A binder for this site on the Mor transcription activator domain-containing protein from Gammaproteobacteria faced a mixed chemical problem. Glutamate, aspartate and other polar side chains lay close to leucine, alanine and glycine, on a surface made of helices, a stretch of strand and loop. Covering the nonpolar parts of such a surface risks cutting the charged parts off from water without giving them new partners.

Target sequence: MTLVEEIAQEAGLEVMMLVCQIWGGQTLYIPDNPKPDHPIAQDIGYENLLHLVALYGGQTIHPPSLERPHLAQRAKARFLKQTGLSERRIAWVLGVSVNRIKYMLNGNKANAQWHERQEMEQELGA

Starting binder, a nanobody (VHH) of 114 residues: DVQLQESGGGLVQAGGSLRLSCAASGSINSPTVLGWWRQAPGKEREFVARIKNRKTVRLADSVKGRFTISIDSAENTLALQMNRLKPEDTAVYYCFAIKRELYWGQGTQVTVSS

This is the structural model for those sequences.
């Protein structure tokens, strides 16, 4: 079982995505006894940090980068939405604007481009 | 969805021993991680021991050589054997488990008198 699979299974998809997004491709030390103001807790929340402590306390982990060629950002956003994350939280995890997430989940650029083309065609009398 | 109940706490003289037990509502072999945390009055909670995948044990440096964590499949319990107890081991001891989510017991008081 990979690190990603274990975190996702045992701590949840939100925690897995946060850890990989923030520290992907980096070395991350998980302390045994972090205080609520620990930098990791500031980034993912103290309760999520406590989950990682229970799994990996006193160890160094090596989260993989979220590889874009294997998962399109739209697919990642939809996956995270299914886990119950808010659009704001998904935007933070994926490093994009909330408006970008809204377009990925509820609308798309093709629809905006189609409307723009229809408006131009009407003006030109095509 | 996992219920945990600690037992075996009490008052003991320094140098003595206690054995804590943690019963789980399901199979004790089902969680990925089982372990113990403790919290002394006025202090932050402190990691004591865990066993991961029924195989890999980690103990806090402060208890290495004195404490042993084990799974008793026949009794369906997680155990913490505490030897050569010191006054600084005085705390409420909590069992924890990870099975999709993190679960905690109510805690059992251990008091070590000098």
């Amino acid at each position: 079982m990979t690190l990603v699979e274990e975190i996702a299974q045992e701590a949840g998809l939100e925690v897995m995505m946060l850890v990989c997004q923030i520290w992907g491709g980096q070395t991350l030390y998980i302390p045994d006894n972090p205080k609520p103001d620990h930098p990791i807790a500031q980034d993912i929340g103290y309760e999520n940090l406590l989950h990682l402590v229970a799994l990996y306390g006193g160890q160094t982990i090596h989260p993989p980068s979220l590889e874009r060629p294997h998962l399109a950002q739209r697919a990642k956003a939809r996956f995270l939405k299914q886990t119950g994350l808010s659009e704001r939280r998904i935007a933070w995890v994926l490093g994009v604007s909330v408006n970008r997430i809204k377009y990925m989940l509820n609308g798309n650029k093709a629809n905006a481009q189609w409307h723009e083309r229809q408006e131009m065609e009407q003006e030109l009398g095509a | 969805d996992v219920q945990l109940q600690e037992s075996g706490g009490g008052l003991v003289q320094a140098g003595g021993s206690l054995r804590l037990s943690c019963a789980a509502s399901g199979s004790i072999n089902s969680p990925t991680v089982l372990g113990w945390w403790r919290q002394a009055p006025g202090k932050e909670r402190e990691f004591v021991a865990r066993i991961k995948n029924r195989k890999t044990v980690r103990l806090a440096d402060s208890v290495k050589g004195r404490f042993t964590i084990s799974i008793d499949s026949a009794e369906n319990t997680l155990a913490l054997q505490m030897n050569r107890l010191k006054p600084e081991d005085t705390a409420v001891y909590y069992c924890f488990a990870i099975k999709r989510e993190l679960y905690w017991g109510q805690g059992t008081q251990v008091t070590v008198s000098s």

All structures and binding effects described here were inferred by computation, and none was observed experimentally. Residues are numbered sequentially along each chain, without an antibody numbering scheme, and belong to the binder unless identified as the target's. CDR1, CDR2 and CDR3 are the nanobody's variable loops. Each design was built from the running best and compared with it, beginning with the starting binder.

## Design 1: positions 100 and 101

Two neighbouring CDR3 residues were replaced, R to G at position 100 and E to G at position 101. Neither had assignable contacts, because the starting binder could not be placed reliably on the target.

The replacements left the nanobody a stronger predicted binder, and this design became the running best. G100 hydrogen-bonded through its backbone to target E10, while G101 formed a main-chain hydrogen bond with the backbone of the same residue. Glycine is small and flexible, so the loop may have been freed to approach the target helix. This comparison could not separate the two replacements.

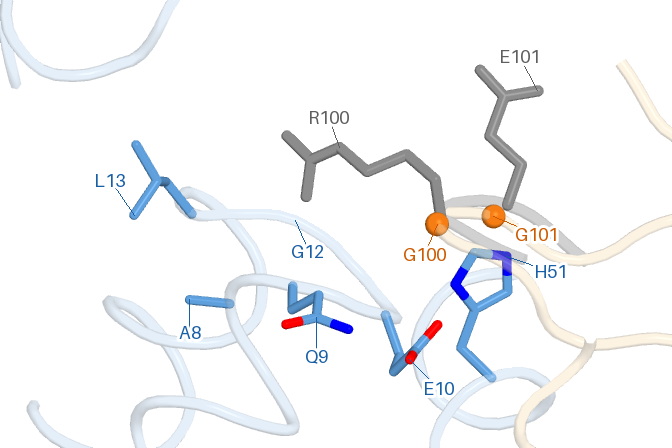
R to G at position 100 and E to G at position 101 near target Q9, E10 and H51, with old side chains in gray, new ones in orange and target residues in blue. Dashes in these pictures mark polar contacts in a single prediction; the text goes by what most predictions agree on, which may be fewer bonds.

## Design 2: position 32

T to S at position 32 shortened a CDR1 residue that both hydrogen-bonded to target E10 and rested against it.

When serine was introduced, predicted binding was about unchanged, and threonine was retained. S32 kept the hydrogen bond without the packing. Elsewhere, R58 gained contact with target G57 and V33 lost contact with target L55. The hydroxyl common to both residues probably mattered more than threonine's methyl group.

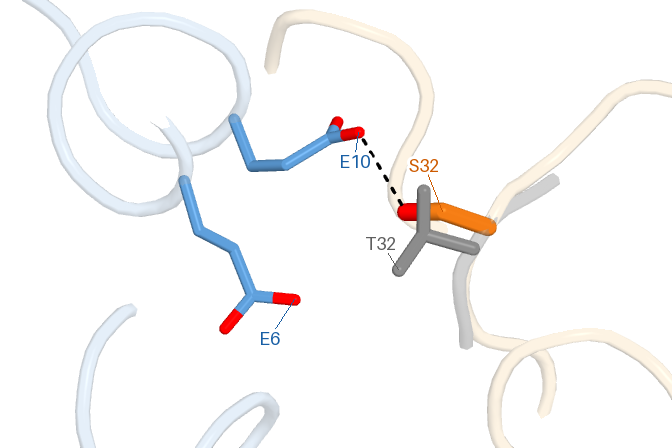
T to S at position 32, with target E6 and E10.

## Design 3: positions 96 and 101

F to W at position 96 was combined with G to T at position 101, both in CDR3. F96 had lain against target A54, and G101 had bonded to the backbone of target E10.

Predicted binding by this variant resembled that of the running best, which stayed in place. W96 still covered target A54, while T101 hydrogen-bonded to target H51 instead. One polar contact may simply have substituted for another, although opposing effects of the two replacements could not be excluded.

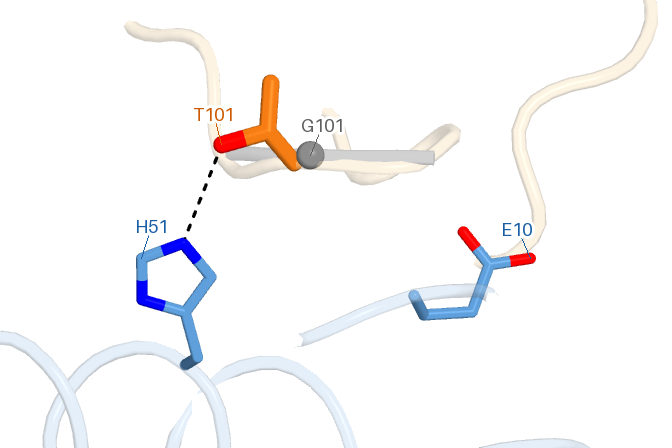
G to T at position 101, with target E10 and H51.

## Design 4: positions 32 and 50

T to S at position 32 was paired with R to N at position 50 in CDR2. T32 had engaged target E10, and R50 had hydrogen-bonded to target Q59 and the backbone of target G57.

Against the running best, the computed result was worse, and the pair was dropped. No dependable binding geometry emerged. Since S32 alone had been tolerated, N50 was the likelier cause: asparagine can form hydrogen bonds but lacks arginine's reach and positive charge.

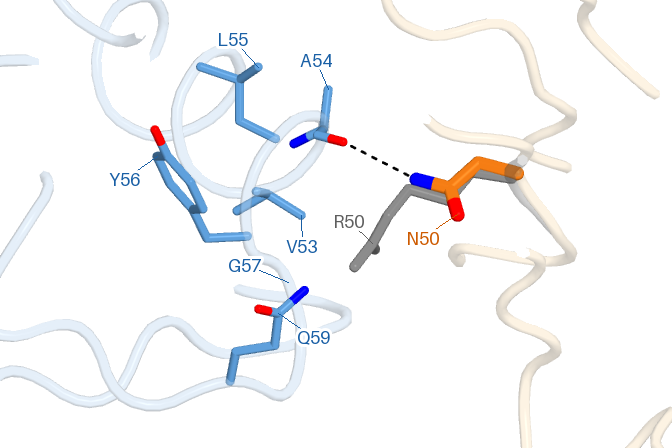
R to N at position 50, with the target segment from V53 to G57 and target Q59.

## Design 5: positions 58 and 100

The replacements were R to K at position 58 in CDR2 and G to A at position 100. R58 had formed a salt bridge with target D32 and touched target G58, while the G100 backbone had bonded to target E10.

The predicted verdict was an impaired binder, and neither replacement was kept. The salt bridge and backbone bond both survived, but K58 no longer touched target G58. V33 also lost target L55, framework residue F47 lost target D32, and R50 lost its bond to target G57. Either replacement could have shifted the binder enough to loosen these contacts.

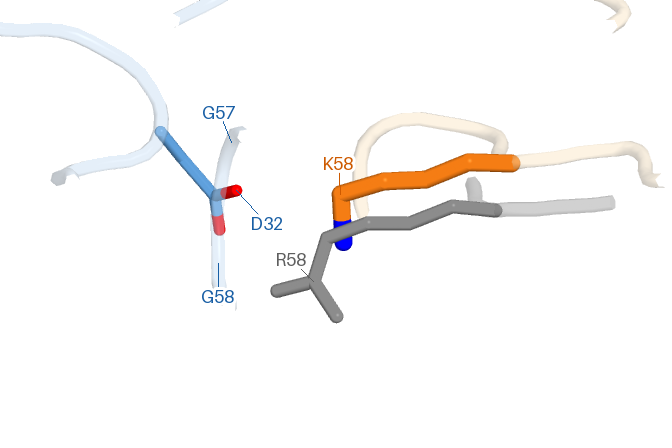
R to K at position 58, with target D32, G57 and G58.

## Design 6: position 102

L to M at position 102 altered a CDR3 side chain that leaned against target H51.

Methionine left the nanobody an about equally good binder in the prediction, so leucine stayed. M102 held the same contact, as might be expected of a similarly sized nonpolar residue. F47 lost contact with target D32, and R50 traded its bonds to target G57 and Q59 for one to the backbone of target A54. The exact partners of R50 thus appeared negotiable.

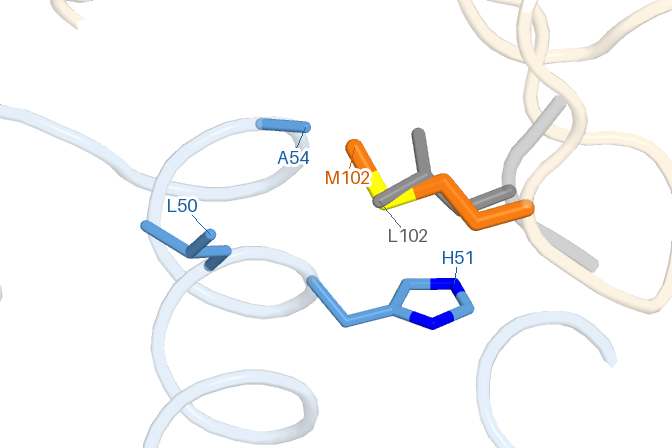
L to M at position 102, with target L50, H51 and A54.

## Design 7: positions 50 and 100

R to D at position 50 accompanied G to I at position 100. The arginine had bonded to target G57 and Q59, and the glycine backbone to target E10.

With these introduced, the forecast for binding was severe impairment, and both were discarded. The complex could not be modelled with confidence. Aspartate cannot donate the hydrogen bonds that arginine offers, and branched isoleucine may have crowded the close approach of CDR3. Their separate costs were unknown.

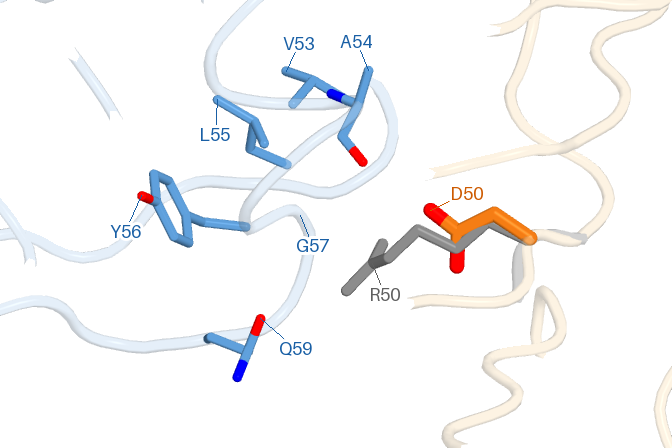
R to D at position 50, superimposed on the earlier design's pose, with target V53 to G57 and Q59.

## Design 8: positions 58 and 100

R to G at position 58 was made together with G to Q at position 100. R58 had contacted target D32 and G58, and G100 had bonded to target E10.

Predicted binding by this variant trailed that of the running best, and it was set aside. Its placement on the target was uncertain. Glycine at position 58 could not form a salt bridge, and glutamine added bulk at position 100, so either change offered a plausible explanation.

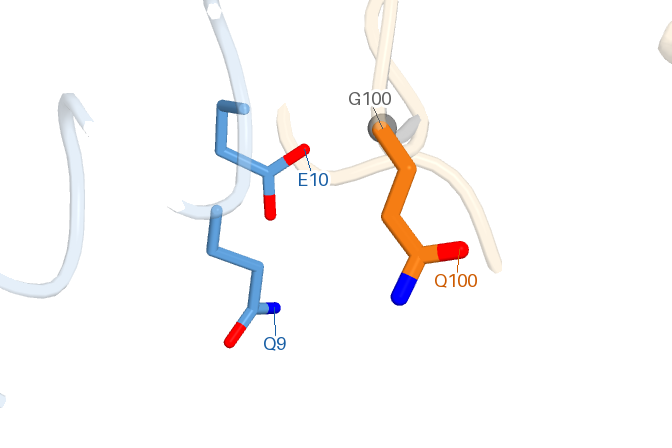
G to Q at position 100, with target Q9 and E10.

## Design 9: position 101

G to E at position 101 restored the starting residue where glycine had shared a backbone hydrogen bond with target E10.

Relative to the running best, the computed result was roughly equivalent, and glycine was retained. E101 only grazed target E10 and H51, so the backbone bond seemed dispensable. This variant differed from the starting binder solely by G100, which pointed to R to G at position 100 as the main source of the gain in design 1.

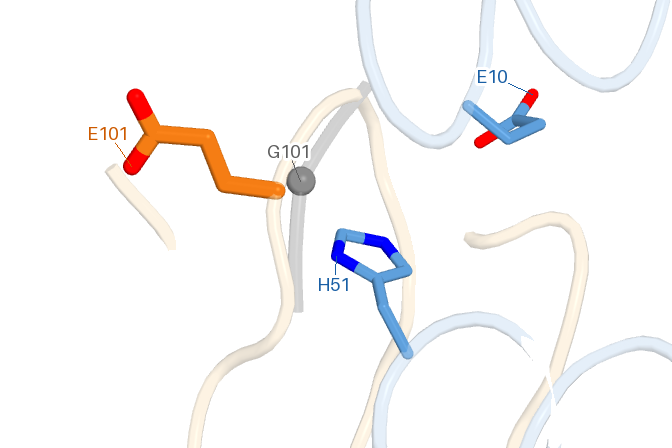
G to E at position 101, with target E10 and H51.

## Design 10: positions 52 and 96

K to W at position 52 in CDR2 was combined with F to Y at position 96. K52 had formed a salt bridge with target E6, and F96 had covered target A54.

The verdict from modelling was a greatly impaired binder, which was not carried forward. No reliable complex was obtained. Exchanging a cation for a bulky neutral ring beside a glutamate seemed more disruptive than adding a hydroxyl to phenylalanine, though the pair did not establish this.

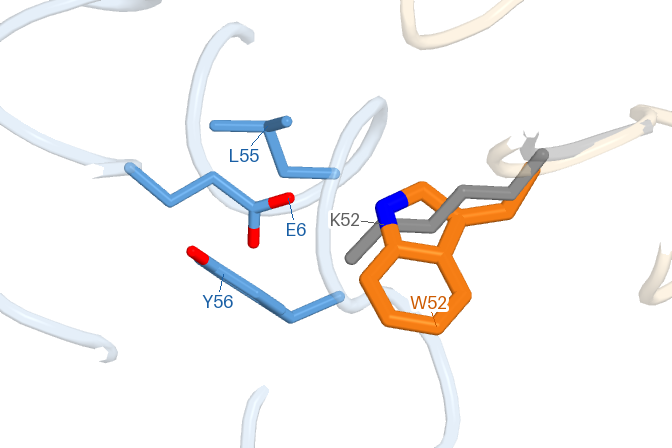
K to W at position 52, superimposed on the earlier design's pose, with target E6, L55 and Y56.

## Design 11: positions 52 and 58

K to S at position 52 and R to K at position 58 changed two CDR2 residues that had formed salt bridges, with target E6 and D32 respectively.

The replacements left the nanobody a much weaker predicted binder and were dropped. Its orientation was again poorly defined. Lysine had preserved the bridge at position 58 in design 5, whereas serine could supply no charge at position 52. Losing the partner for target E6 was therefore a plausible cause, shared with design 10.

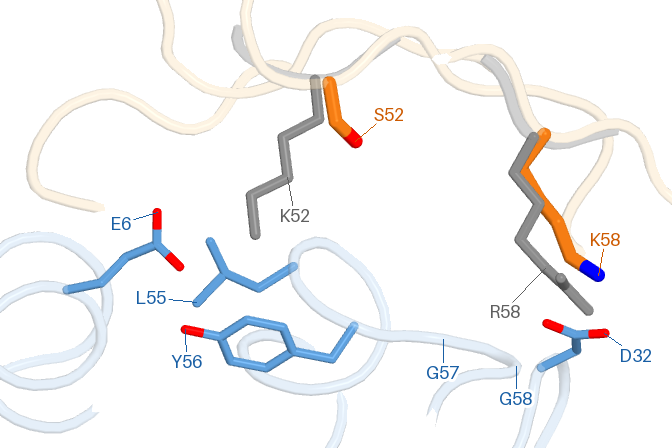
K to S at position 52 and R to K at position 58, with target residues including E6, D32 and G58.

## Design 12: positions 57 and 96

V to I at position 57 in CDR2 was paired with F to Y at position 96. V57 had made no persistent contact with the target, while F96 had rested on target A54.

When both were introduced, the prediction was a large improvement, and this design became the running best. I57 likewise had no lasting target contact, Y96 stayed against target A54, and L102 now reached that alanine too. These modest changes did not explain the size of the gain, and neither replacement could be credited alone. The result did make W52 the stronger suspect in design 10.

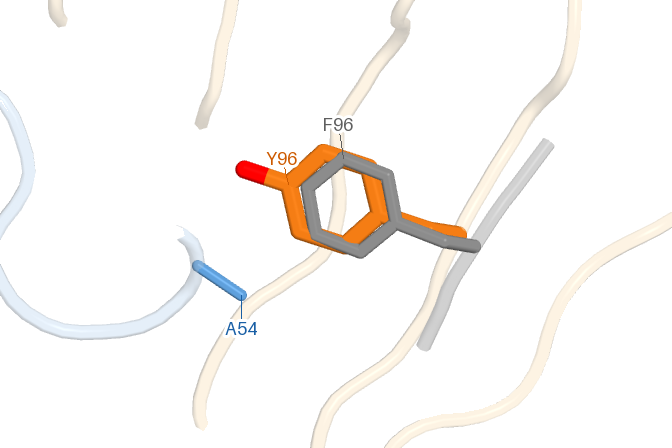
F to Y at position 96, with target A54.

## Design 13: position 101

G to Y at position 101 placed an aromatic ring where the glycine backbone had bonded to target E10.

Predicted binding by the tyrosine variant fell behind that of the running best, so glycine stayed. Y101 made only glancing contact with target E10 and E47. Loss of the backbone bond was an insufficient explanation, since glutamate had been tolerated without it. More likely the large ring was awkward to accommodate and offered little packing in return.

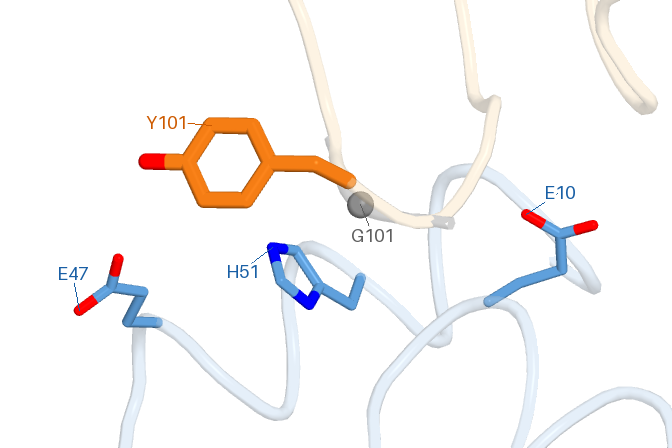
G to Y at position 101, with target E10, E47 and H51.

## Design 14: position 98

I to V at position 98 removed one carbon from a CDR3 side chain nestled against target E10, A54 and L55.

Compared with the running best, the computed result was better, and this design took its place. V98 touched the same target residues, so the contacts alone did not account for the gain. The smaller branched side chain may have fitted the space with less strain.

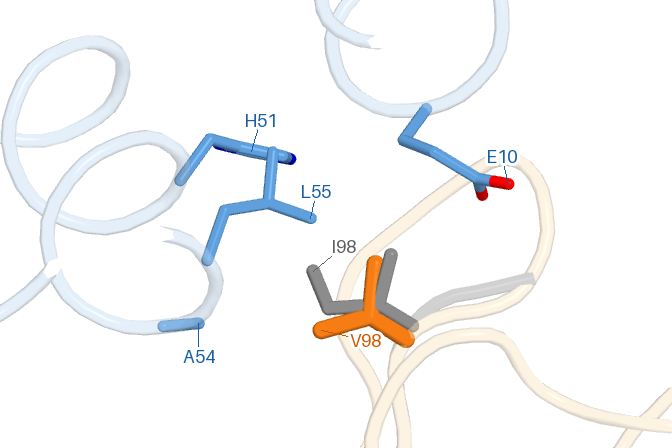
I to V at position 98, with target E10, H51, A54 and L55.

## Design 15: positions 96 and 102

Y to I at position 96 was combined with L to P at position 102. Y96 had covered target A54, and L102 had spanned target L50, H51 and A54.

The predicted verdict was a poorer binder, and the pair was not kept. I96 scarcely reached target A54, P102 retained only target H51, and V98 lost target A54 and L55. K52 gained a hydrogen bond to the backbone of target L55, but this apparently did not offset the thinner nonpolar packing. The missing ring, the constraining proline or both could have been responsible.

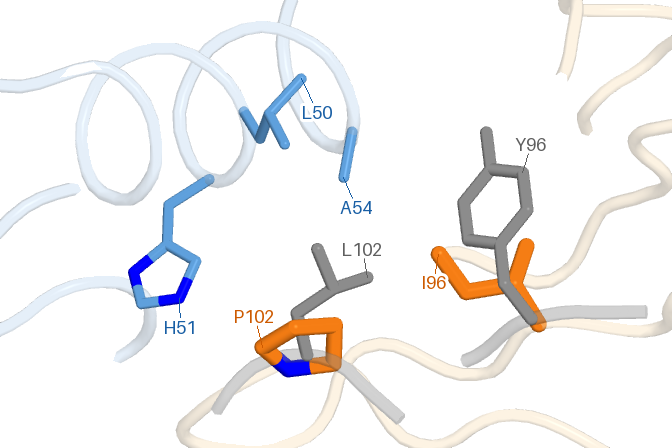
Y to I at position 96 and L to P at position 102, with target L50, H51 and A54.

## Design 16: positions 32 and 58

The replacements were T to R at position 32 and R to H at position 58. T32 had engaged target E10. R58 had bridged to target D32, touched target G58 and, by this stage, bonded to the backbone of target G57.

Together they left the nanobody a far weaker predicted binder and were discarded. Yet R32 formed salt bridges with target E6 and E10 and touched target M1. H58 hydrogen-bonded to target D32 and G57, without the salt bridge. E46, R50 and Y96 gained contacts with target N33, Y56 and the A54 backbone respectively, while V98 lost target A54. The added contacts did not explain the decline; crowding by R32 or the loss of charge at position 58 may have outweighed them.

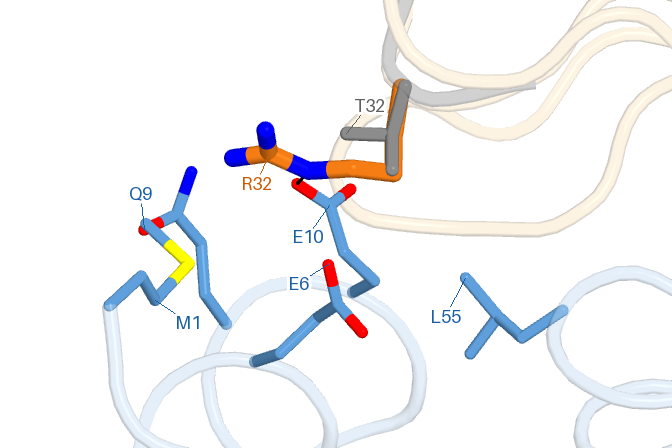
T to R at position 32, with target M1, E6, Q9, E10 and L55.

## Design 17: positions 28 and 58

I to V at position 28 in CDR1 accompanied R to K at position 58. I28 had no consistent target contact, whereas R58 had engaged target D32, G57 and G58.

With both introduced, expected binding was about the same, and the running best was retained. V28 also made no regular contact. K58 kept the salt bridge to target D32 and the contact with target G58, losing only the bond to target G57. Lysine thus seemed adequate here, which cast suspicion on A100 in design 5 and S52 in design 11, although the backgrounds differed.

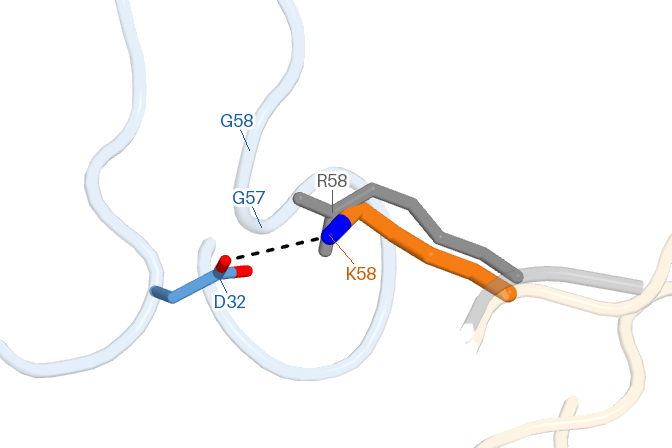
R to K at position 58, with target D32, G57 and G58.

## Overall best and preferences of the site

Design 14 was the best overall, with a confidently modelled interface and far better predicted binding than the starting binder. It carried V to I at position 57, F to Y at position 96, I to V at position 98, R to G at position 100 and E to G at position 101.

Final sequence: DVQLQESGGGLVQAGGSLRLSCAASGSINSPTVLGWWRQAPGKEREFVARIKNRKTIRLADSVKGRFTISIDSAENTLALQMNRLKPEDTAVYYCYAVKGGLYWGQGTQVTVSS

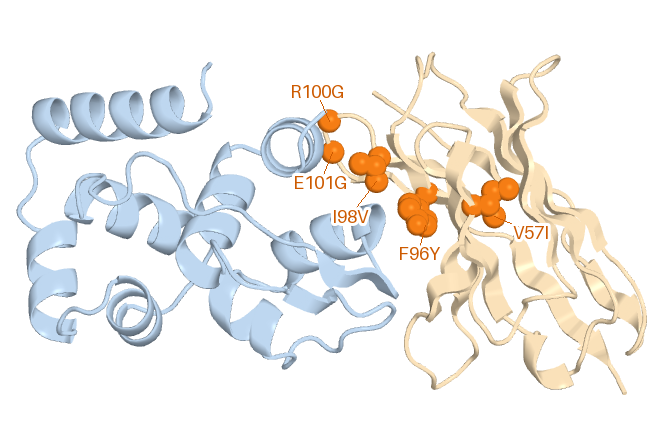
The whole final complex, with the target in pale blue, the binder in pale orange and side chains differing from the start as orange spheres.

The predictions favored a close approach to target E10, with glycine at position 100 and a small hydroxyl-bearing residue at position 32. They also favored long, positively charged side chains in CDR2: K52 for target E6, arginine or lysine at position 58 for target D32, and R50 beside target G57 and Q59.

Over the target helix bearing L50, H51, A54 and L55, the preferred arrangement was an aromatic ring at position 96, compact valine at 98, and leucine or methionine at 102, with V33 adding contact to target L55. Tyrosine at 96 was favored in combination with I57. Framework residue F47 completed the interface at target D32 and N33.

The predictions argued against tyrosine at position 101. On the less certain evidence of paired replacements, they also argued against any side chain at 100, loss of positive charge at 50, 52 or 58, arginine at 32, and isoleucine at 96 together with proline at 102.